Side-chain changes in a minibinder against a Flavobacteriaceae GNAT-family acetyltransferase

The target, possibly one domain of the full protein: MIRLAKLLEIPDILTITQACSKSMIDQGIYQWNEFYPSREAFEKDVARKELYVLEENDKIIGTIVVSTHMDKEYDSISWLTPNKNNIYIHRLAVDPQEQKKGYAKELMDFAEDYARKGGFISVRLDTFSKNGRNNKLYRARGYKAVGDIYFTKQSRFPFYCYELIL

The 69-residue starting binder: SEEELVAKLRPLADALRAELLAEGEPEAAKAQVLDGEEYYFVYSAAEPRRATVRTEDDEKYVVELPPLN

Co-folded model of the target and the binder:
Amino acid sequence: MIRLAKLLEIPDILTITQACSKSMIDQGIYQWNEFYPSREAFEKDVARKELYVLEENDKIIGTIVVSTHMDKEYDSISWLTPNKNNIYIHRLAVDPQEQKKGYAKELMDFAEDYARKGGFISVRLDTFSKNGRNNKLYRARGYKAVGDIYFTKQSRFPFYCYELIL
Amino acid sequence: SEEELVAKLRPLADALRAELLAEGEPEAAKAQVLDGEEYYFVYSAAEPRRATVRTEDDEKYVVELPPLN
């Protein structure tokens, strides 16, 4: 079941994203670290009612942020659609012990369905350039690569931006 | 000034406390726009006299609220 996160659930969510961060760092993927995603970032996501959790057997096993807020870094990208009625996906994570069970697909299907039902014209996201798995995932789902951005607090290497026209 | 900002934030934080009490939730977060800027309010029933308010740039303000009752 996918639902809005509660504020008191952020520690459980951080446990998942920190485990994901450690797993990625062990593979040389510096997308996240011990300082990002932060508690404060998740508090803002909850305050905006944009943080969702995937719950199975009364346990949170995954997260996704489904937002209408465009990051400043996205201003430099020549998106395929106007900057109007777009969904931005952030902080997609699945507990490393629950991966490869279709949960990432379930979260992405939720966000894309949310966007279609809400009358949005596209879905936009970014992923770390060296995260081969995520880059393959988005291309397989029909997302088009539209440019590069940098989050210098996370890495000196680029993040690839993707857009799915709905 | 900070004092002027906190004075504007206090009624919004007080309204969040009233909303939380009406819903019976132990804590809540809410985003609100004030003077074109977005502020992120956090309140917990464990600290009924205080709310924390953050800016997009993570500047933090602690807003003191009046006693309940």

The site on this acetyltransferase comprises the helical residues Leu7, Leu8, Glu40, Glu43, Lys44, Val46, Ala47 and Arg48, with Lys6, Lys49 and His69 in loops. The binder's first strand forms a backbone hydrogen bond from Ala31 to target Ala47. Below, target residues are always marked as such, and all others are the binder's.

Every structure and outcome here is a computer prediction rather than a measurement. Each mutant is made from the best design so far, the incumbent, and replaces it only by ranking higher.

Problem. Arg54, on strand 3, forms salt bridges with target Glu40 and Glu43. Loop residue Glu56 forms one with target Arg48, plus a backbone hydrogen bond to target Lys44. What does R54Y/E56Q do?

Solution. Predicted affinity is about unchanged, so the incumbent stays. Tyr54 lies against target Glu40, Glu43 and Lys44 and hydrogen-bonds to the second of these, while Gln56 only grazes the lysine. New packing may offset the lost salt bridges.

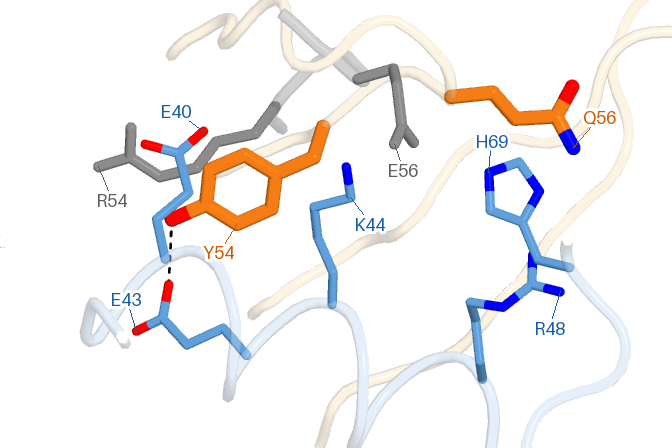
R54Y/E56Q near target Glu40, Glu43, Lys44 and Arg48, with old side chains gray, new ones orange and target residues blue. Dashes in these pictures mark polar contacts in a single prediction; some don't hold up in repeat predictions, and the text doesn't count them.

Problem. Loop residue Glu27 rests on target Leu7 and Leu8, hydrogen-bonding to the latter's backbone, and Glu56 pairs with target Arg48. How does E27I/E56L fare?

Solution. It ranks far lower, with no reliable binding pose. Neither hydrophobic side chain can make the old polar contacts, a plausible cause, though the two changes cannot be separated.

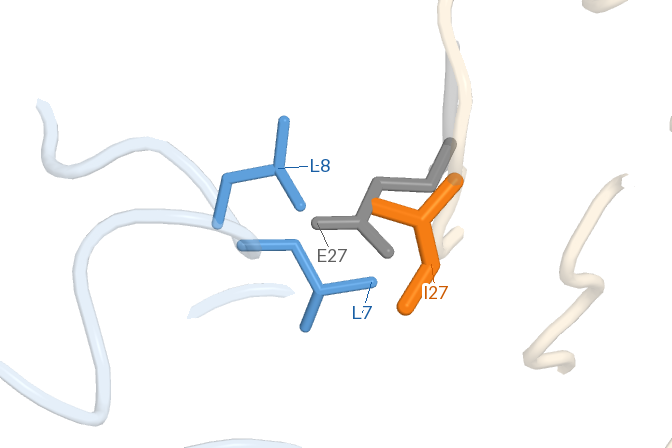
E27I beside target Leu7 and Leu8.

Problem. Glu38, on strand 2, forms a salt bridge with target Arg48, and loop residue Asp57 brushes target Lys44. What follows from E38Y/D57Q?

Solution. Predicted affinity decreases, and the binder's placement becomes uncertain. Removing two negative charges probably weakens attraction to this basic patch.

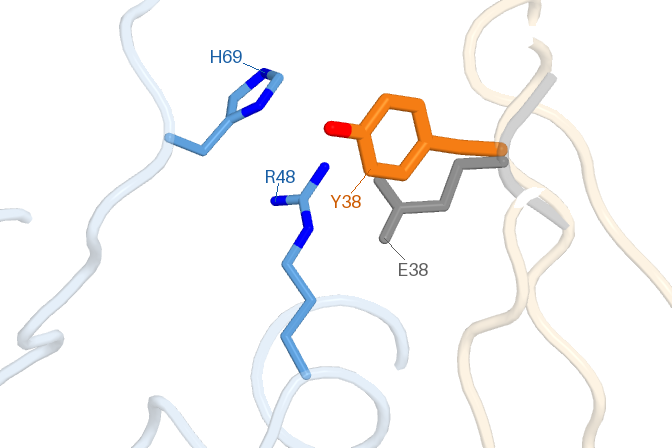
E38Y overlaid on the incumbent's pose, with target Arg48 and His69.

Problem. Val42, on strand 2, lightly touches target Leu7 and Glu43. Does V42A matter?

Solution. The change is expected to hurt, and no clear pose emerges. Such light contacts explain little, but valine favors strands more than alanine does and may support the sheet.

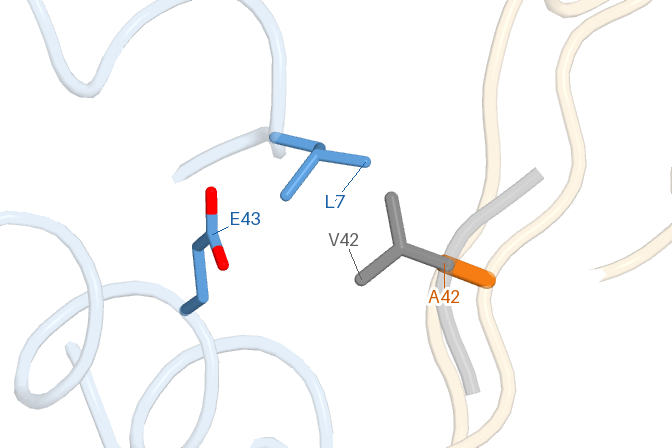
V42A near target Leu7 and Glu43.

Problem. Lys30, on strand 1, makes marginal contact with target Ala47. What is the effect of K30P?

Solution. The predicted effect is strongly negative, leaving no dependable pose. Proline lacks a backbone NH and likely distorts the strand beside Ala31's hydrogen bond to the target.

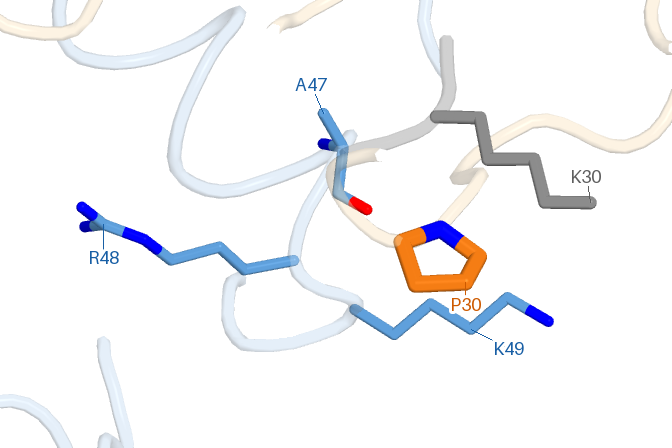
K30P overlaid on the incumbent's pose, with target Ala47, Arg48 and Lys49.

Problem. Glu27 contacts target Leu7 and Leu8, while Lys30 just reaches target Ala47. Where does E27D/K30R rank?

Solution. It ranks far higher and becomes the incumbent. The shorter Asp27 keeps only the packing against target Leu8, and Ala29 loses contact with target Leu7. Arg30 lies against target Lys49 despite their like charges. That packing may contribute, but the contacts do not readily explain so large a gain, and neither change can be credited alone.

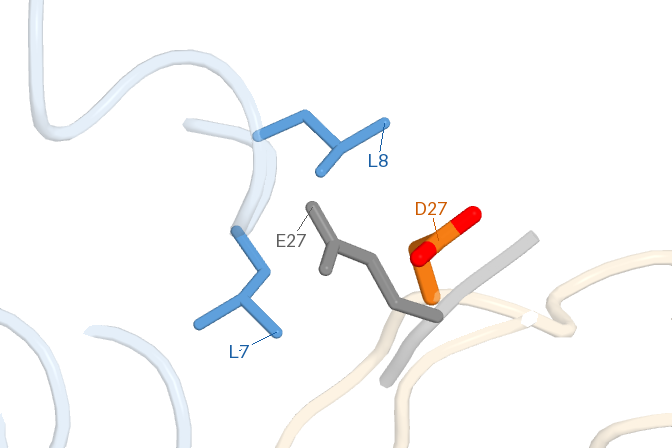
E27D beside target Leu7 and Leu8.

Problem. Ala29, on strand 1, sits against target Ala47. What happens with A29M?

Solution. Predicted affinity decreases sharply, and the binder finds no settled position. Methionine is probably too large where the strand meets the target's helix.

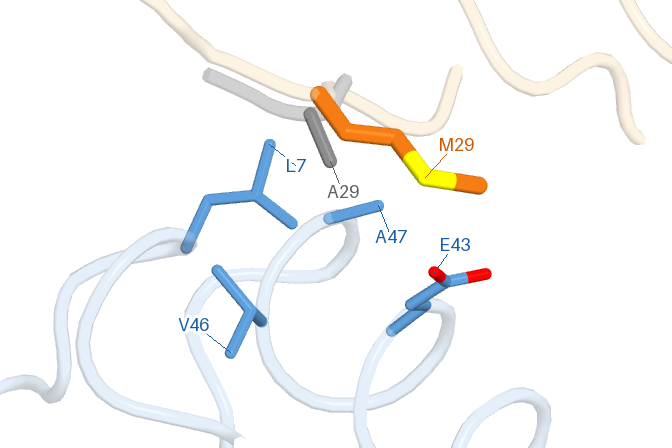
A29M among target Leu7, Glu43, Val46 and Ala47.

Problem. Ala29 touches target Ala47, and Arg54 pairs with target Glu40. How does A29E/R54L compare?

Solution. This mutant ranks far lower and lacks a trustworthy pose. Crowding at position 29 could be responsible, as could adding an acid and removing a base near the target's glutamates.

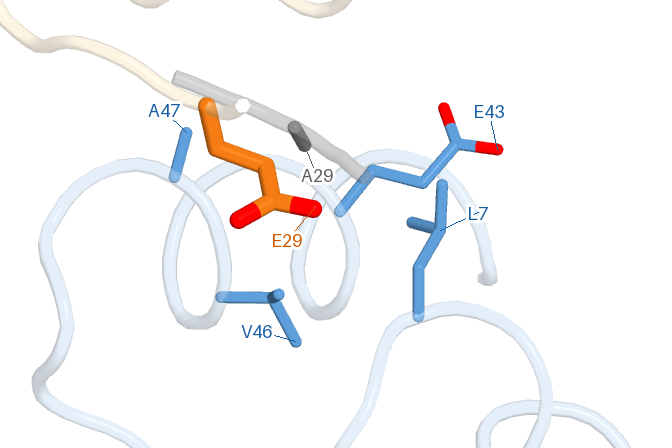
A29E among target Leu7, Glu43, Val46 and Ala47.

Problem. Ala46 lies in a loop with no steady target contact. What does A46G do?

Solution. It is expected to hurt badly, and the pose becomes uncertain. Contacts do not explain this, although glycine might loosen the binder's fold.

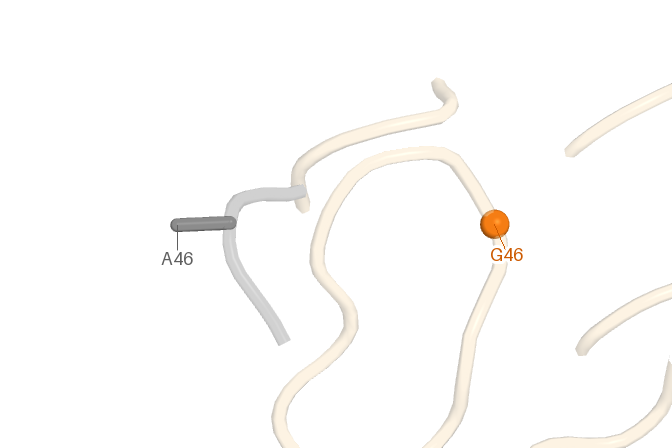
A46G overlaid on the incumbent's pose, with no target residue close enough to draw.

Problem. Glu56 has a backbone hydrogen bond to target Lys44 and a salt bridge to target Arg48. What comes of E56F?

Solution. Predicted affinity decreases greatly. Phe56 keeps the backbone bond and meets target His69, but target Arg48 loses both this salt bridge and its hydrogen bond with Tyr40. Since R54Y/E56Q gave up the same bridge at no net cost, a bulky hydrophobic ring may be part of the trouble.

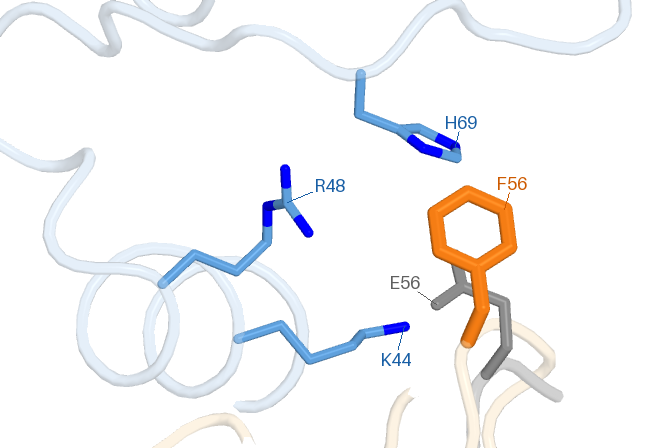
E56F with target Lys44, Arg48 and His69.

Problem. Thr55, on strand 3, hydrogen-bonds through its backbone to target Lys44. How does T55D fare?

Solution. The predicted effect is negative. Asp55 loses that bond and only skims the lysine. Aspartate suits strands less well than threonine, so the backbone may shift.

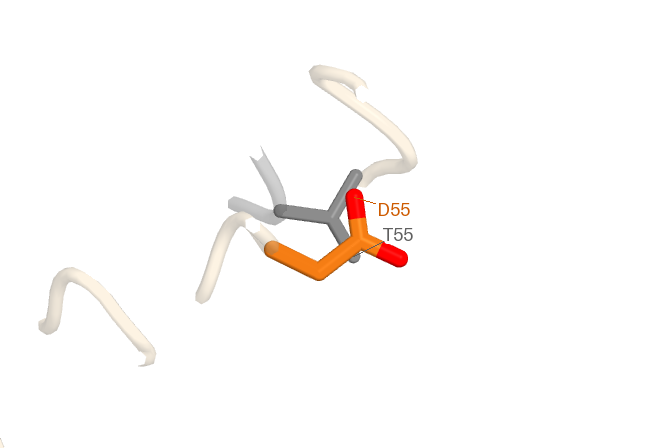
T55D, with no target residue close enough to draw.

Problem. Ala29 rests on target Ala47. Tyr40, on strand 2, lies against target Lys44 and Arg48 and hydrogen-bonds to the arginine. Where does A29K/Y40L rank?

Solution. It ranks far lower, with no convincing pose. Lysine may crowd position 29, and leucine lacks tyrosine's flat face, but their shares of the loss are unknown.

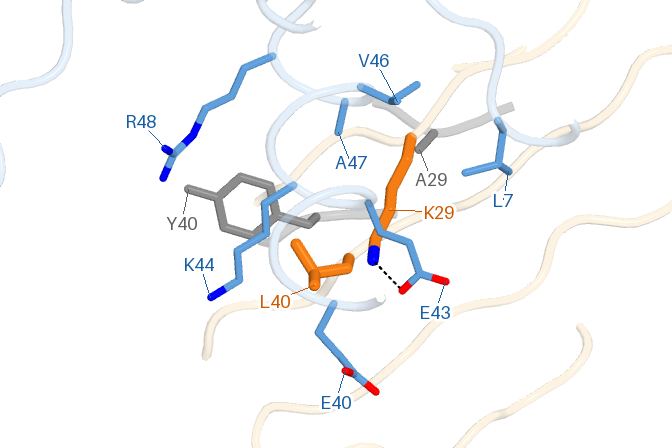
A29K/Y40L with target Leu7, Lys44, Ala47 and Arg48.

Problem. Tyr40 and Glu56 both engage target Lys44 and Arg48. What is the effect of Y40Q/E56Y?

Solution. Predicted affinity decreases steeply, and the binder cannot be placed reliably. A ring at position 56 may be unwelcome, as with E56F, and losing the ring at 40 could add to the cost.

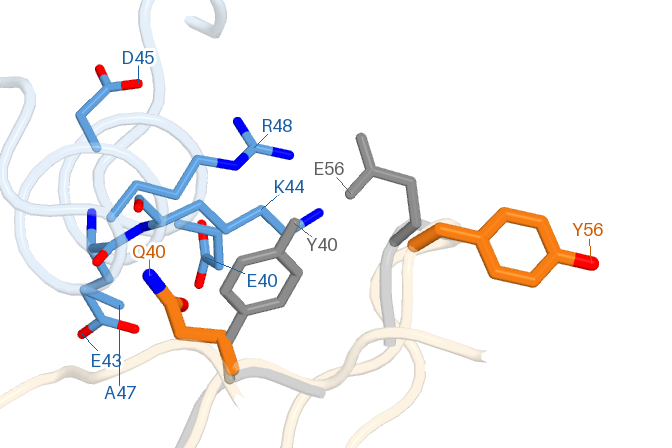
Y40Q/E56Y overlaid on the incumbent's pose, near target Glu43, Lys44, Asp45 and Arg48.

Problem. Ala28 on strand 1 and Tyr43 on strand 2 each graze target Leu7. What follows from A28G/Y43F?

Solution. The pair is expected to help and is carried forward. Gly28 and Phe43 still only graze that leucine, so contacts do not explain the gain. Either change might subtly adjust the binder's own packing.

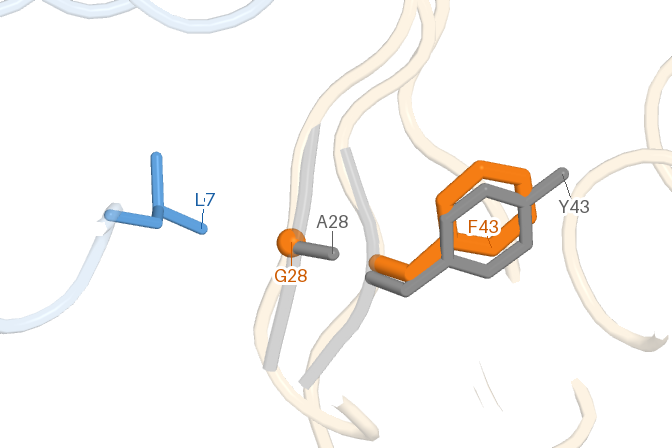
A28G/Y43F beside target Leu7.

Problem. Asp27 sits against target Leu8, and Tyr40 against target Lys44 and Arg48. How does D27N/Y40H compare?

Solution. The predicted effect is strongly negative, with no well-defined pose. Histidine's smaller, more polar ring may cover the basic side chains poorly, though losing the charge at 27 could also matter.

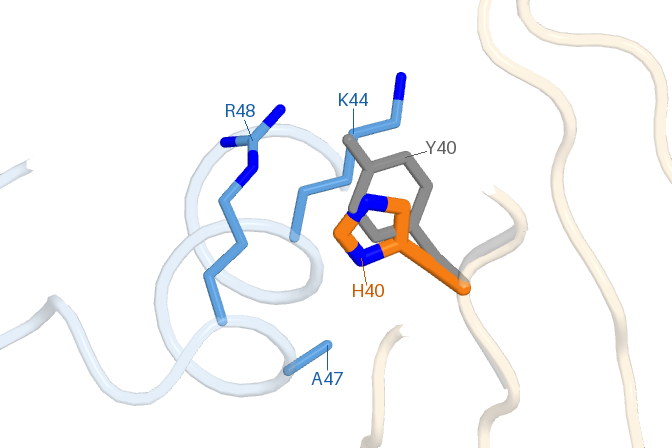
Y40H overlaid on the incumbent's pose, with target Lys44, Ala47 and Arg48.

Problem. Tyr40 contacts target Lys44 and Arg48, while Phe43 brushes target Leu7. What happens with Y40D/F43E?

Solution. The mutant ranks far lower, and its placement is unreliable. Trading two aromatic rings for acids probably costs packing and sheet stability, outweighing any attraction to the basic patch.

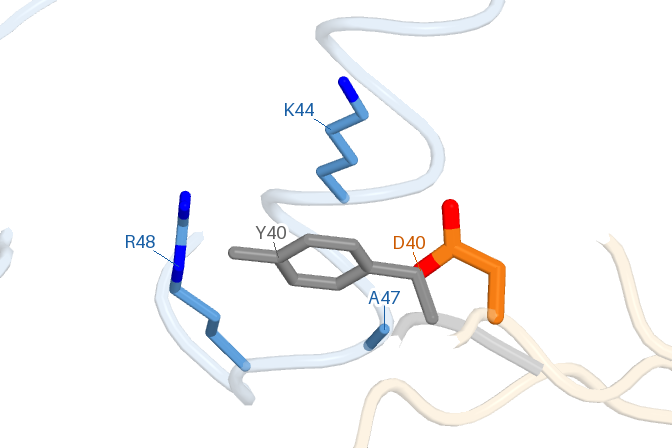
Y40D overlaid on the incumbent's pose, with target Lys44, Ala47 and Arg48.

Problem. Tyr40 both lies against target Lys44 and Arg48 and hydrogen-bonds to the arginine. What does Y40F do?

Solution. Predicted affinity increases, making this mutant the incumbent. Phe40 keeps both packing contacts without the hydrogen bond, and Ala31 gains contact with target Arg48. The ring, rather than the hydroxyl, appears to be what suits these long basic side chains.

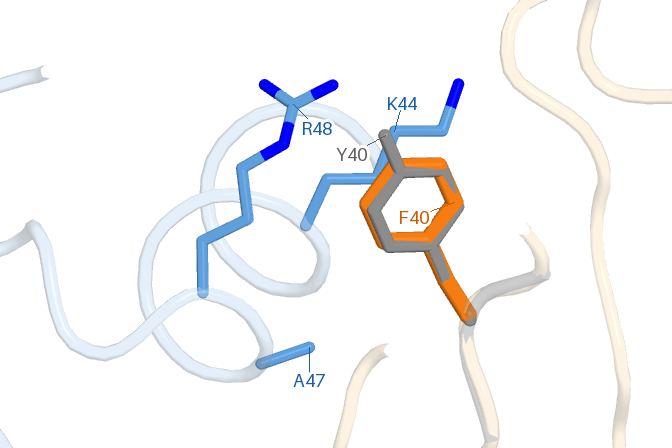
Y40F with target Lys44, Ala47 and Arg48.

The best design overall carries E27D/A28G/K30R/Y40F/Y43F, ranks far higher than the start and has a confidently predicted interface.

Its sequence: SEEELVAKLRPLADALRAELLAEGEPDGARAQVLDGEEYFFVFSAAEPRRATVRTEDDEKYVVELPPLN

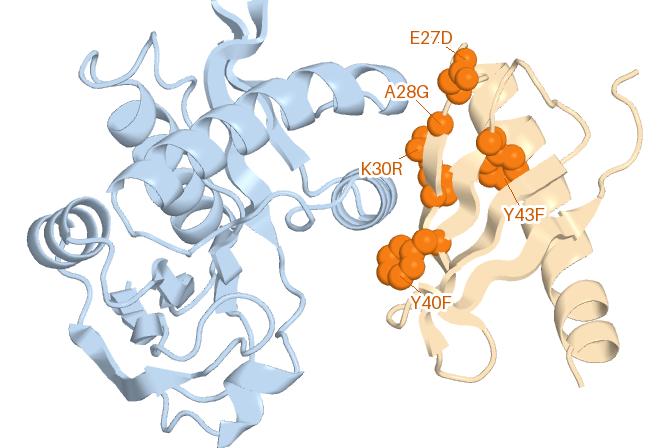
The final complex, with the target pale blue, the binder pale orange and side chains that differ from the start as orange spheres.

The predictions favor a binder strand held close to target Ala47, with a small residue at 29 and a backbone hydrogen bond from Ala31. Around target Lys44 and Arg48, they favor phenylalanine at 40, surrounded by the acids Glu38, Glu56 and Asp58 and backbone bonds from Thr55 and Glu56. Arg54 pairs with target Glu40, though tyrosine is tolerated there alongside Gln56, and Val42 rests on target Glu43. Asp27 with Arg30, and Gly28 with Phe43, are favored as pairs.

The predictions disfavor long side chains at 29, proline at 30, alanine at 42, aspartate at 55 and bulky hydrophobic residues at 56. Mutants lacking a six-membered ring at 40 also rank far lower, although each carries a second change. Glycine at 46 is best avoided too, even though that loop position has no steady contact with the target.